Substitutions in an antibody Fv against a Chloroflexota antitoxin

This site posed a mixed chemical problem. A binder had to cover nonpolar side chains on the target's strands while also accommodating a strongly acidic C-terminal loop, whose charges and backbone groups are costly to bury without partners. The target was a type II toxin-antitoxin system prevent-host-death family antitoxin from a Chloroflexota bacterium. All structures and binding effects here were inferred by computation, not observed.

Target sequence: MEHVIPSGALRRQPGICLARAAQGETFVVLRHGRPIAILRPPRDEDVTERRSATLLWRNLRELLSEGQRKALLITWYGMGTAVLEPLPSNWEEGDEL

Starting Fv: VH: QVQLVQSGAEVKKPGSSVKVSCKASGGSLGVNRVSWVRQAPGQGLEWMGWILSSLGKINYAQKFQGRVIITADESSNTAYMELNSLKSEDTAVYYCAKAPLMYDSERPRLIFTPMDIWGQGTMVTVSS VL: DIVLTQTPLSLPVSLGDQASISCRSSQSLLDSSGNNELHWYLQKPGQSPKLLIYKASNRYSGVPDRFSGSGSGTDFTLKISRVEAEDLGVYFCSQDYNKRPITFGAGTKLELK

In silico complex, binder last:
């Protein structure tokens, strides 16, 4: 079982969220009560477009919008730290929210 | 890792109101259903309602509908329960408890989980 | 509301005994996801309740393996294979079936003979 975060938490504390993802945690990003994207640890097999972690502070809305459509490797000091990606294609309706 | 710390004990007169706070540390409260559960002396547990503030959802037990107000303040990571028109039967320990909204990566979906972390409880005594 | 009926209400034991507590629900707690939304809590004297078993059979983190939960639908059981002094207190079953008010059983007091 993995954690869920609202997008406002990414806006307020992006460094903490990124560090937790780098340490192995997976998050579902929520906006207005709806899941929009996954933030997860990087894997060696990830072949994705790279984006600087500074965008979490400067352009979060645009980064999240892009991450809803394609996987993005978030880099910090040149190191892949987390992946922001669309919801899995096999997303199921869970407990009613 | 998440801890819930509640406000201190209160002594109230019948007809008055009480507001109990529940502050979380070590994690965001807003992605949890935060329930309020009370226990009268020597009695069992009685659920009063929950709030899931990140989704703007609130659910009250029918018994307390109209007397209880559950709120949350995201900036202070604190939930509140206010009980109005107090009676002697409302004398109880009031607990907050959190139940995370979680992600199942094997079957990708969001699921509710049960109350896993409870506050220490707040004794509210209603006496004339 | 979903009614949970616990039996027995009082369970006197000697240390080392096996203990078994029943919880019966007025309606099925098996949801469309295949989960039984029935949970077990222990409340020791002077303490807040602590989660032991969630979704009928899963031990919560840090709970000893002498605790086990079983059952499905309407009938559920909590077993303690060898009672220790730290296990004494009141056991509650609880349900949080989606969209329904959360309810608790009346409790089972596990106490020494």
């Amino acid at each position: 079982m993995e954690h869920v975060i609202p997008s406002g938490a990414l806006r307020r504390q992006p460094g903490i969220c990124l560090a937790r993802a780098a340490q192995g945690e997976t998050f579902v990003v929520l906006r207005h009560g709806r899941p929009i994207a996954i933030l997860r640890p990087p894997r060696d097999e990830d072949v994705t477009e790279r984006r600087s972690a500074t965008l979490l502070w400067r352009n979060l809305r645009e980064l999240l919008s892009e991450g809803q459509r394609k996987a993005l490797l978030i880099t910090w000091y040149g190191m892949g730290t987390a992946v922001l990606e669309p919801l899995p294609s096999n997303w199921e309706e869970g407990d009613e929210l | 890792q998440v801890q819930l710390v509640q406000s201190g004990a209160e002594v109230k007169k019948p007809g008055s109101s009480v507001k109990v706070s529940c502050k979380a540390s070590g994690g965001s409260l807003g992605v949890n259903r935060v329930s309020w559960v009370r226990q009268a002396p020597g009695q069992g547990l009685e659920w009063m309602g929950w709030i899931l503030s990140s989704l703007g959802k609130i659910n009250y037990a029918q018994k307390f509908q109209g007397r209880v107000i559950i709120t949350a303040d995201e900036s202070s990571n604190t939930a509140y329960m206010e009980l109005n028109s107090l009676k002697s039967e409302d004398t109880a320990v009031y607990y907050c408890a959190k139940a995370p909204l979680m992600y199942d990566s094997e079957r990708p979906r969001l699921i509710f989980t049960p109350m896993d972390i409870w506050g220490q409880g707040t004794m509210v005594t209603v006496s004339s | 509301d979903i009614v949970l009926t616990q039996t027995p209400l009082s369970l006197p034991v000697s240390l080392g005994d096996q203990a078994s507590i029943s919880c019966r629900s007025s309606q099925s707690l098996l949801d469309s996801s295949g989960n039984n939304e029935l949970h077990w809590y222990l409340q020791k004297p002077g303490q807040s309740p602590k989660l032991l078993i969630y979704k009928a059979s899963n031990r919560y983190s840090g709970v000893p393996d002498r605790f086990s939960g079983s059952g499905s639908g309407t009938d559920f059981t909590l077993k303690i294979s060898r009672v220790e002094a730290e296990d004494l207190g009141v056991y509650f079953c609880s349900q949080d079936y989606n969209k329904r008010p959360i309810t608790f059983g009346a409790g089972t007091k596990l106490e020494l003979k």

Numbering runs sequentially along each chain. Binder residues are marked HC (heavy chain) or LC (light chain), and unmarked residues are the target's. At the start, CDR-H3 supplied most of the contacts, bridging the target's N-terminus, strands and acidic tail. Each trial modified the current lead, initially this Fv.

Trial 1 was HC V31I+Y103F. HC V31 in CDR-H1 rested against target V4 and P6. HC Y103 in CDR-H3 touched E2, T26, V28, I38 and W91, and shared a backbone hydrogen bond with E2. The predicted verdict was that the pair destabilized binding. The isoleucine found no new partners, the phenylalanine lost T26, and HC M102 left H3. Either the missing hydroxyl or the added bulk could have been responsible.

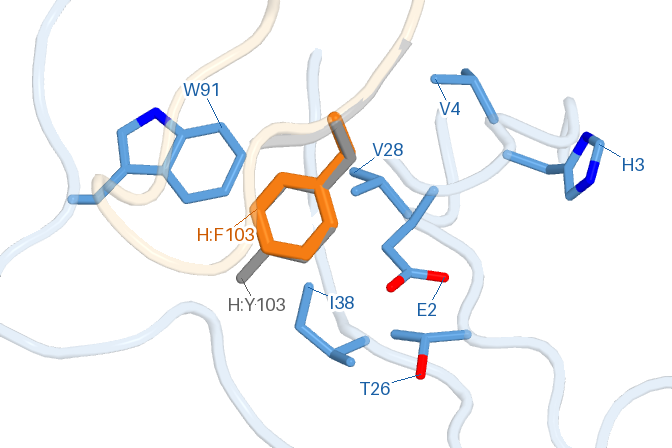
HC Y103F beside target T26, V28, I38 and W91, with the old side chain gray, the new one orange and target residues blue. In every panel, a dashed line is a polar contact in that particular model; some don't hold up in repeat predictions, and the text doesn't count them.

Trial 2 was HC Y103N+L110G. Both original CDR-H3 residues leaned on target V28 and W91, and HC L110 made a backbone hydrogen bond with D95. Judged against the current lead, the pair conferred greatly diminished predicted binding. No reliable bound structure emerged. Removing two large side chains from one hydrophobic patch probably left it poorly covered.

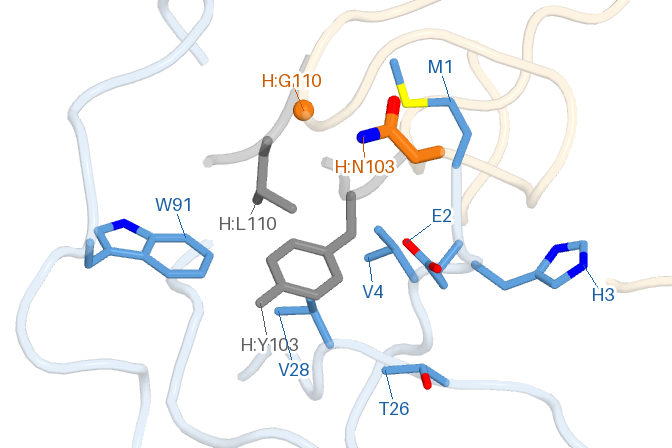
HC Y103N+L110G laid onto the earlier design's pose, near target T26, V28 and W91.

Trial 3 was HC R107P+R109H, in CDR-H3. HC R107 formed a salt bridge with target E92, and HC R109 lay along E92 and G94. Predicted affinity went down sharply. Both new residues still touched E92, but the salt bridge vanished, as did the backbone hydrogen bonds from HC L110 and HC F112 to D95. Giving up positive charge beside an acidic tail was a plausible cost, and proline may also have bent the loop.

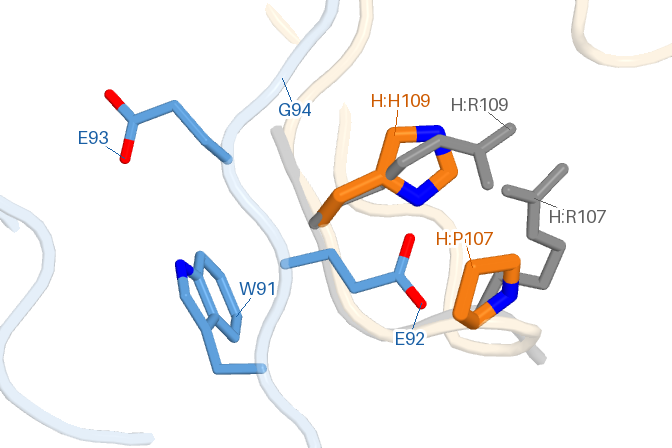
HC R107P+R109H near target W91, E92, E93 and G94.

Trial 4 was HC Y103H+S105I. The tyrosine spanned the patch around target V28, while HC S105 only grazed E2. This form was modelled as gripping the target less tightly. Histidine touched H3, V28 and W91 but lost E2, T26 and I38, and isoleucine found no lasting partner. The smaller, more polar ring seemed to fill the site less well.

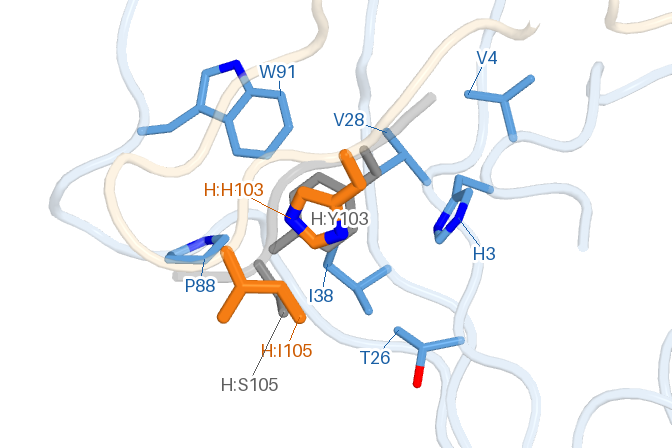
HC Y103H+S105I near target H3, V28, I38 and W91.

Trial 5 was HC L55K+P108S. HC L55 in CDR-H2 touched target G33 and L97. HC P108 in CDR-H3 nestled against P88, N90 and W91, with a backbone hydrogen bond to E92. By prediction, the variant probably bound far less strongly. It could not be placed with confidence. Serine may have loosened a turn held by proline, and lysine put a charge at a nonpolar contact.

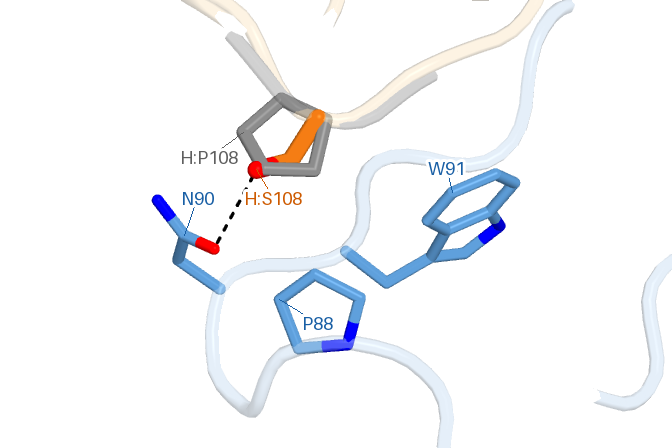
HC P108S with target P88, N90 and W91.

Trial 6 was HC S28F+G30S, at two CDR-H1 positions with no persistent target contact. The computed verdict was stabilizing for binding, and the pair was carried forward as the current lead. Phenylalanine reached target I5, P6, A9 and Q13, while serine brushed P6. Burying this largely nonpolar surface was the likeliest benefit, though neither substitution was tested alone. The gain came despite HC L110 and HC F112 losing their backbone hydrogen bonds to D95.

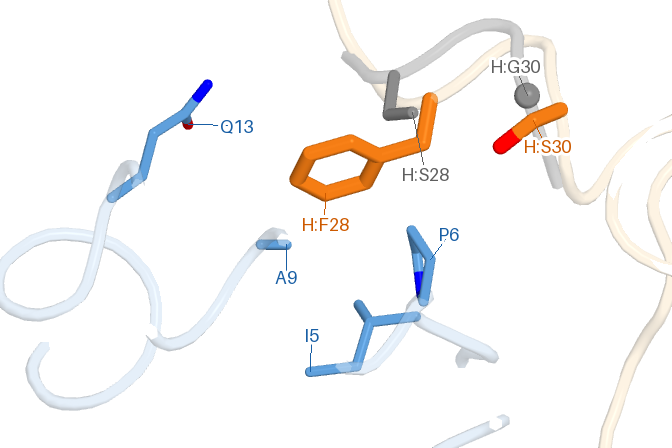
HC S28F+G30S near target I5, P6, A9 and Q13.

Trial 7 was HC L101D+Y103I. HC L101 in CDR-H3 sat against target V4, and the tyrosine still spanned E2, T26, V28, I38 and W91. Relative to the current lead, the pair was predicted to confer much poorer binding. The binder shifted on the target. Aspartate touched H3 and V4 and hydrogen-bonded to the V4 backbone, but isoleucine kept only V28. The new bond apparently could not pay for the lost aromatic packing and a charge beside valine.

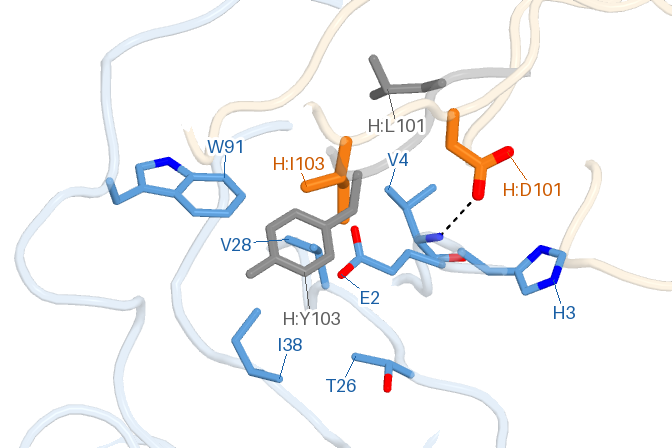
HC L101D+Y103I near target H3, V4, V28 and W91.

Trial 8 was HC P108L+L110P. The proline adjoined target P88, N90 and W91, and the leucine contacted V28, P35, W91 and L97. Predicted affinity fell steeply. No dependable pose was found. Both positions stayed nonpolar, so shape was the likelier problem, since moving a proline changes where a loop can bend and removes a backbone NH at the new site.

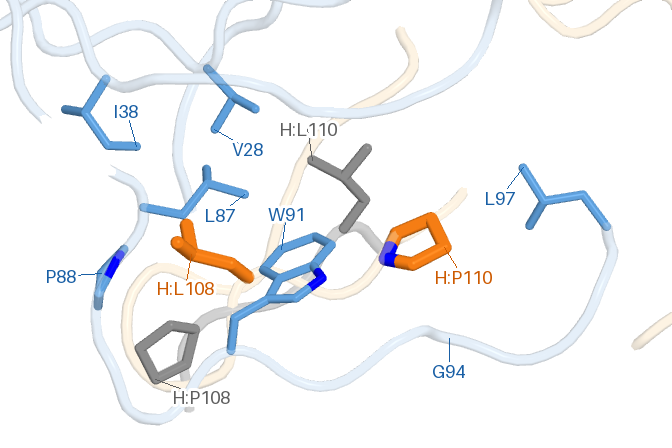
HC P108L+L110P with target V28, P88, W91 and L97.

Trial 9 was HC V31M+S105N. The valine now touched target V4, I5 and P6, and the serine hydrogen-bonded to E2. This form was expected to grip the target much less tightly. Yet methionine kept those neighbours and added L30, asparagine kept the E2 bond, and the backbone bonds to D95 returned. The contacts did not explain the result.

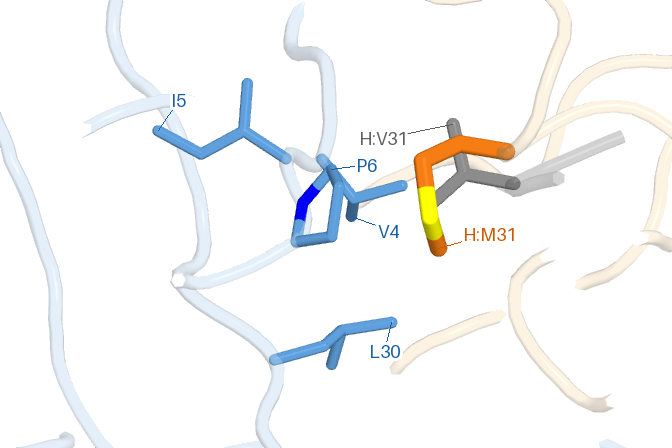
HC V31M with target V4, I5, P6 and L30.

Trial 10 combined HC S54A with LC P101T. HC S54 in CDR-H2 skimmed target L30 and G33, and LC P101 in CDR-L3 had no regular contact. The variant probably bound more strongly, according to the prediction, and became the current lead. Neither position gained contacts. Elsewhere, HC F28 made a backbone hydrogen bond to E2, HC L55 reached E96, and HC L110 regained its bond with D95, while contacts with L97 were lost. Alanine might suit L30 better, or the loops might have resettled, but the cause remained unclear.

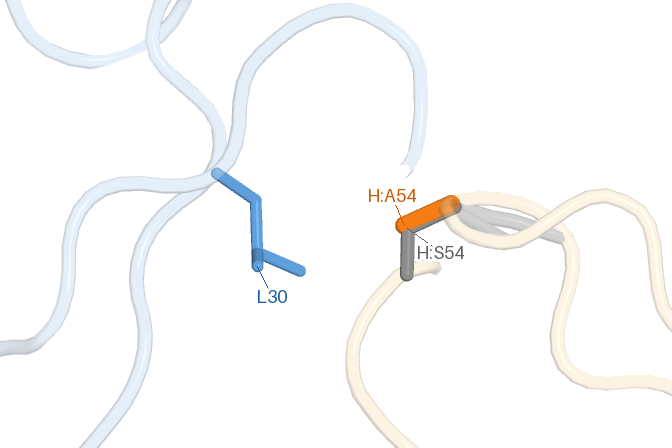
HC S54A next to target L30.

Trial 11 was HC F28Y+L55N. The phenylalanine covered target I5, P6 and A9 and bonded to E2 through the backbone, while the leucine met G33 and E96. The predicted verdict was roughly neutral for binding, so the current lead stood. Tyrosine kept the packing and exchanged the E2 bond for one to Q13, whereas asparagine only brushed G33 and L97. Both may have been tolerated, or a gain may have offset a loss.

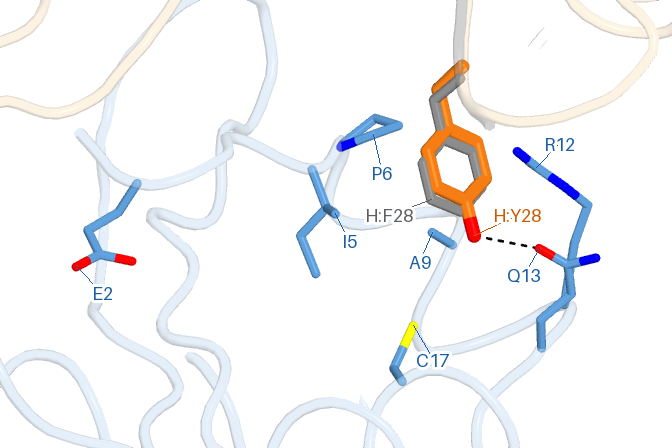
HC F28Y near target I5, P6, A9 and Q13.

Trial 12 was HC R107S+F112L. The arginine paired with target E92, and HC F112 in CDR-H3 lay against D95 and E96, with a backbone hydrogen bond to D95. Set against the current lead, the pair conferred diminished binding in the model. Serine hydrogen-bonded to E92 and HC R109 took over the salt bridge, but leucine lost E96 and LC K99 lost its salt bridge with D95. The hold on the acidic tail appeared to have loosened overall.

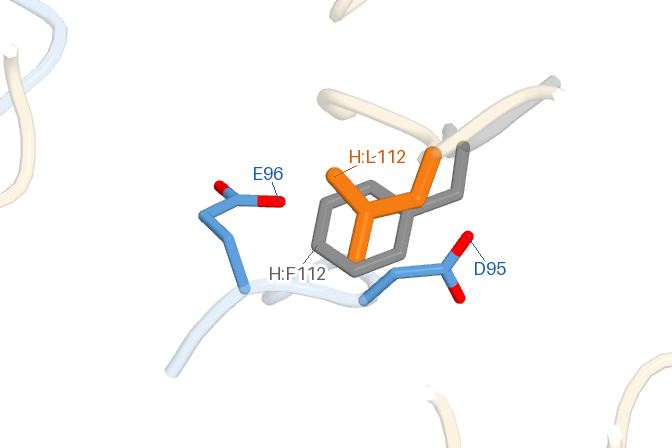
HC F112L beside target D95 and E96.

Trial 13 was HC V31F+I111N. The valine sat against target V4 and P6, and HC I111 in CDR-H3 had only glancing contact with D95. Predicted affinity dropped a long way. The new ring touched V4, I5 and P6 and asparagine settled against D95, but HC F28 lost I5, P6 and A9. The bulkier residue may have crowded its neighbour off that surface.

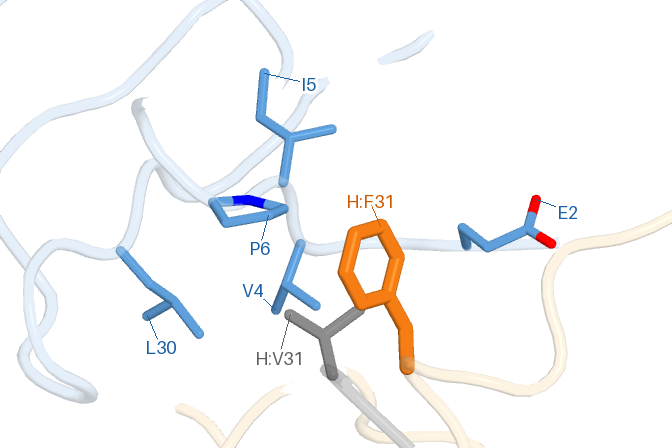
HC V31F with target V4, I5, P6 and L30.

Trial 14 was HC V31L+R109T. The valine contacted target V4 and P6, and the arginine lay against E92. The computed grip of this form was far weaker. No trustworthy complex was obtained. The result fitted a preference for a compact residue at HC 31 or for a positive charge near the tail, without separating the two.

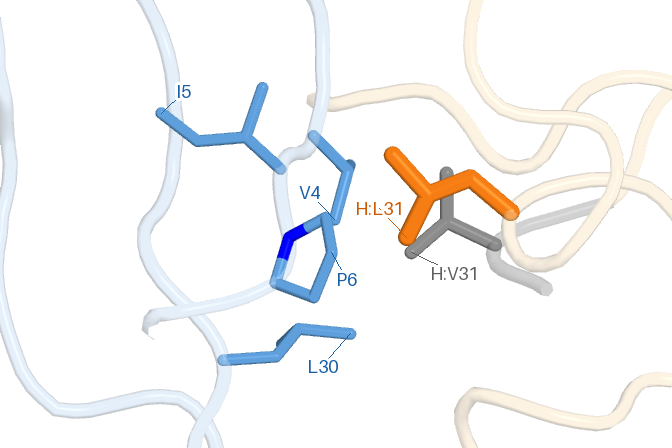
HC V31L with target V4, I5, P6 and L30.

Trial 15 was HC S30A+Y103L. The serine lightly touched target P6, and the tyrosine contacted H3, T26, V28, I38 and W91, with a backbone hydrogen bond to H3. The variant was predicted to bind less strongly. Alanine made no steady contact, and leucine retained H3 and W91 but missed T26, V28 and I38. Hydrophobicity without the tyrosine's reach seemed insufficient.

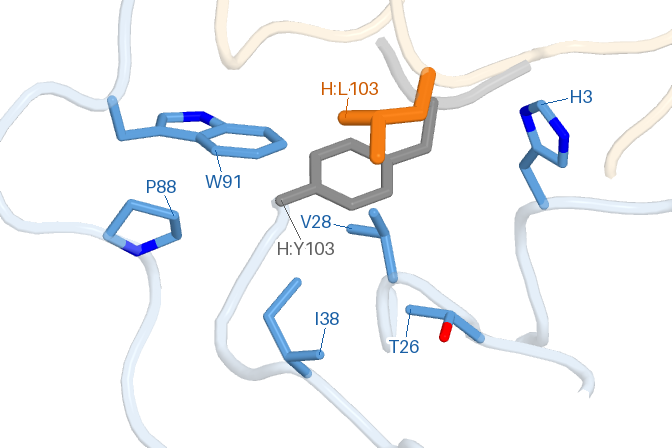
HC Y103L near target H3, T26, V28, I38 and W91.

Trial 16 was HC L55F+Y103R. The leucine touched target G33 and E96, and the tyrosine occupied its patch around V28. The modelled verdict was strongly destabilizing for binding. Phenylalanine contacted L30, G33 and L97, but arginine kept only V28, and HC P108 left P88. A flexible, charged side chain was probably a poor replacement for a ring on this mostly nonpolar surface.

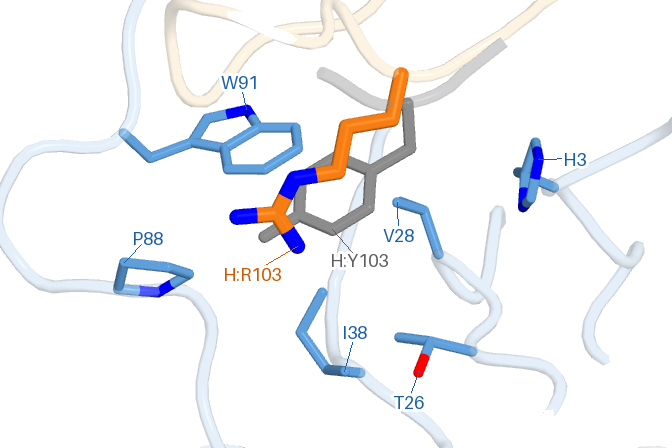
HC Y103R near target T26, V28, I38 and W91.

Trial 17 combined HC L110Y with LC K99R. The leucine contacted target V28, W91 and E96 and bonded to the D95 backbone, while LC K99 in CDR-L3 formed a salt bridge with D95. Compared with the current lead, the pair conferred much weaker predicted binding. Tyrosine abandoned those partners for L30 and a hydrogen bond to the G33 backbone. Arginine lost the salt bridge and only grazed E96 and L97. The ring may not have fitted the leucine's space, and conserving the charge did not conserve the ion pair.

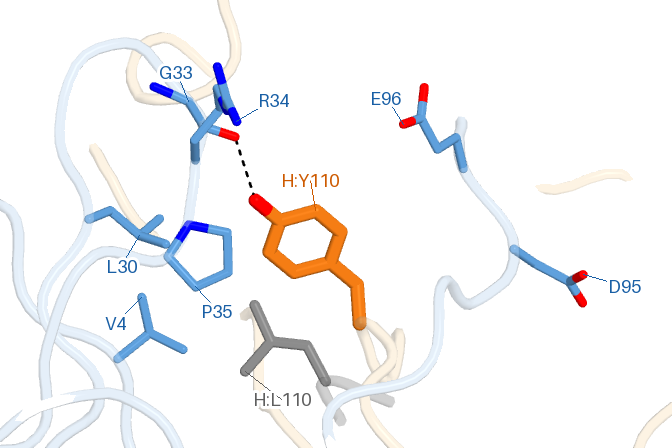
HC L110Y near target L30, G33, D95 and E96.

The best design overall came from trial 10 and carried HC S28F+G30S+S54A and LC P101T. It was predicted to bind far better than the starting Fv, with a confidently modelled interface.

Final Fv: VH: QVQLVQSGAEVKKPGSSVKVSCKASGGFLSVNRVSWVRQAPGQGLEWMGWILSALGKINYAQKFQGRVIITADESSNTAYMELNSLKSEDTAVYYCAKAPLMYDSERPRLIFTPMDIWGQGTMVTVSS VL: DIVLTQTPLSLPVSLGDQASISCRSSQSLLDSSGNNELHWYLQKPGQSPKLLIYKASNRYSGVPDRFSGSGSGTDFTLKISRVEAEDLGVYFCSQDYNKRTITFGAGTKLELK

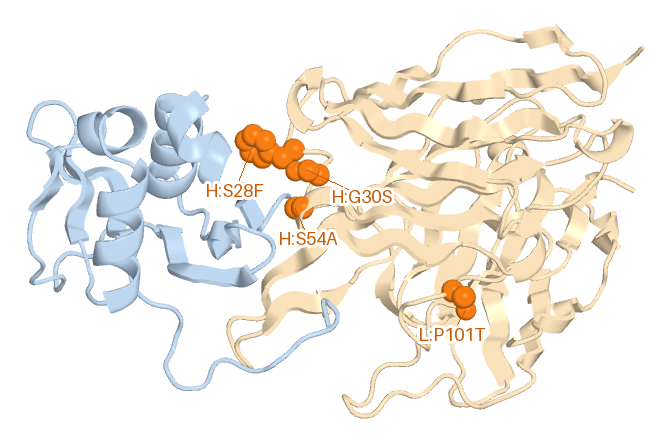
The whole final complex, with the target pale blue, the binder pale orange and side chains that differ from the start as orange spheres.

Because substitutions came in pairs, the preferences at individual positions remained inferences. The predictions favored covering two hydrophobic surfaces. Target I5, P6 and A9 suited an aromatic ring at HC 28, either phenylalanine or possibly tyrosine, with a compact HC V31 alongside and HC L101 against V4. The patch around target V28, I38 and W91 suited tyrosine at HC 103, flanked by proline at HC 108 and leucine at HC 110.

For the acidic tail, the predictions favored HC R107 and HC R109 near target E92, LC K99 paired with D95, and HC F112 against D95 and E96. Framework residue HC E74 added a salt bridge to target R12. The changes to avoid were those found only in variants predicted to bind worse: enlarging HC V31, replacing HC Y103 even with phenylalanine, disturbing HC P108 or HC L110, removing positive charge near the tail, and placing charge against the hydrophobic patches.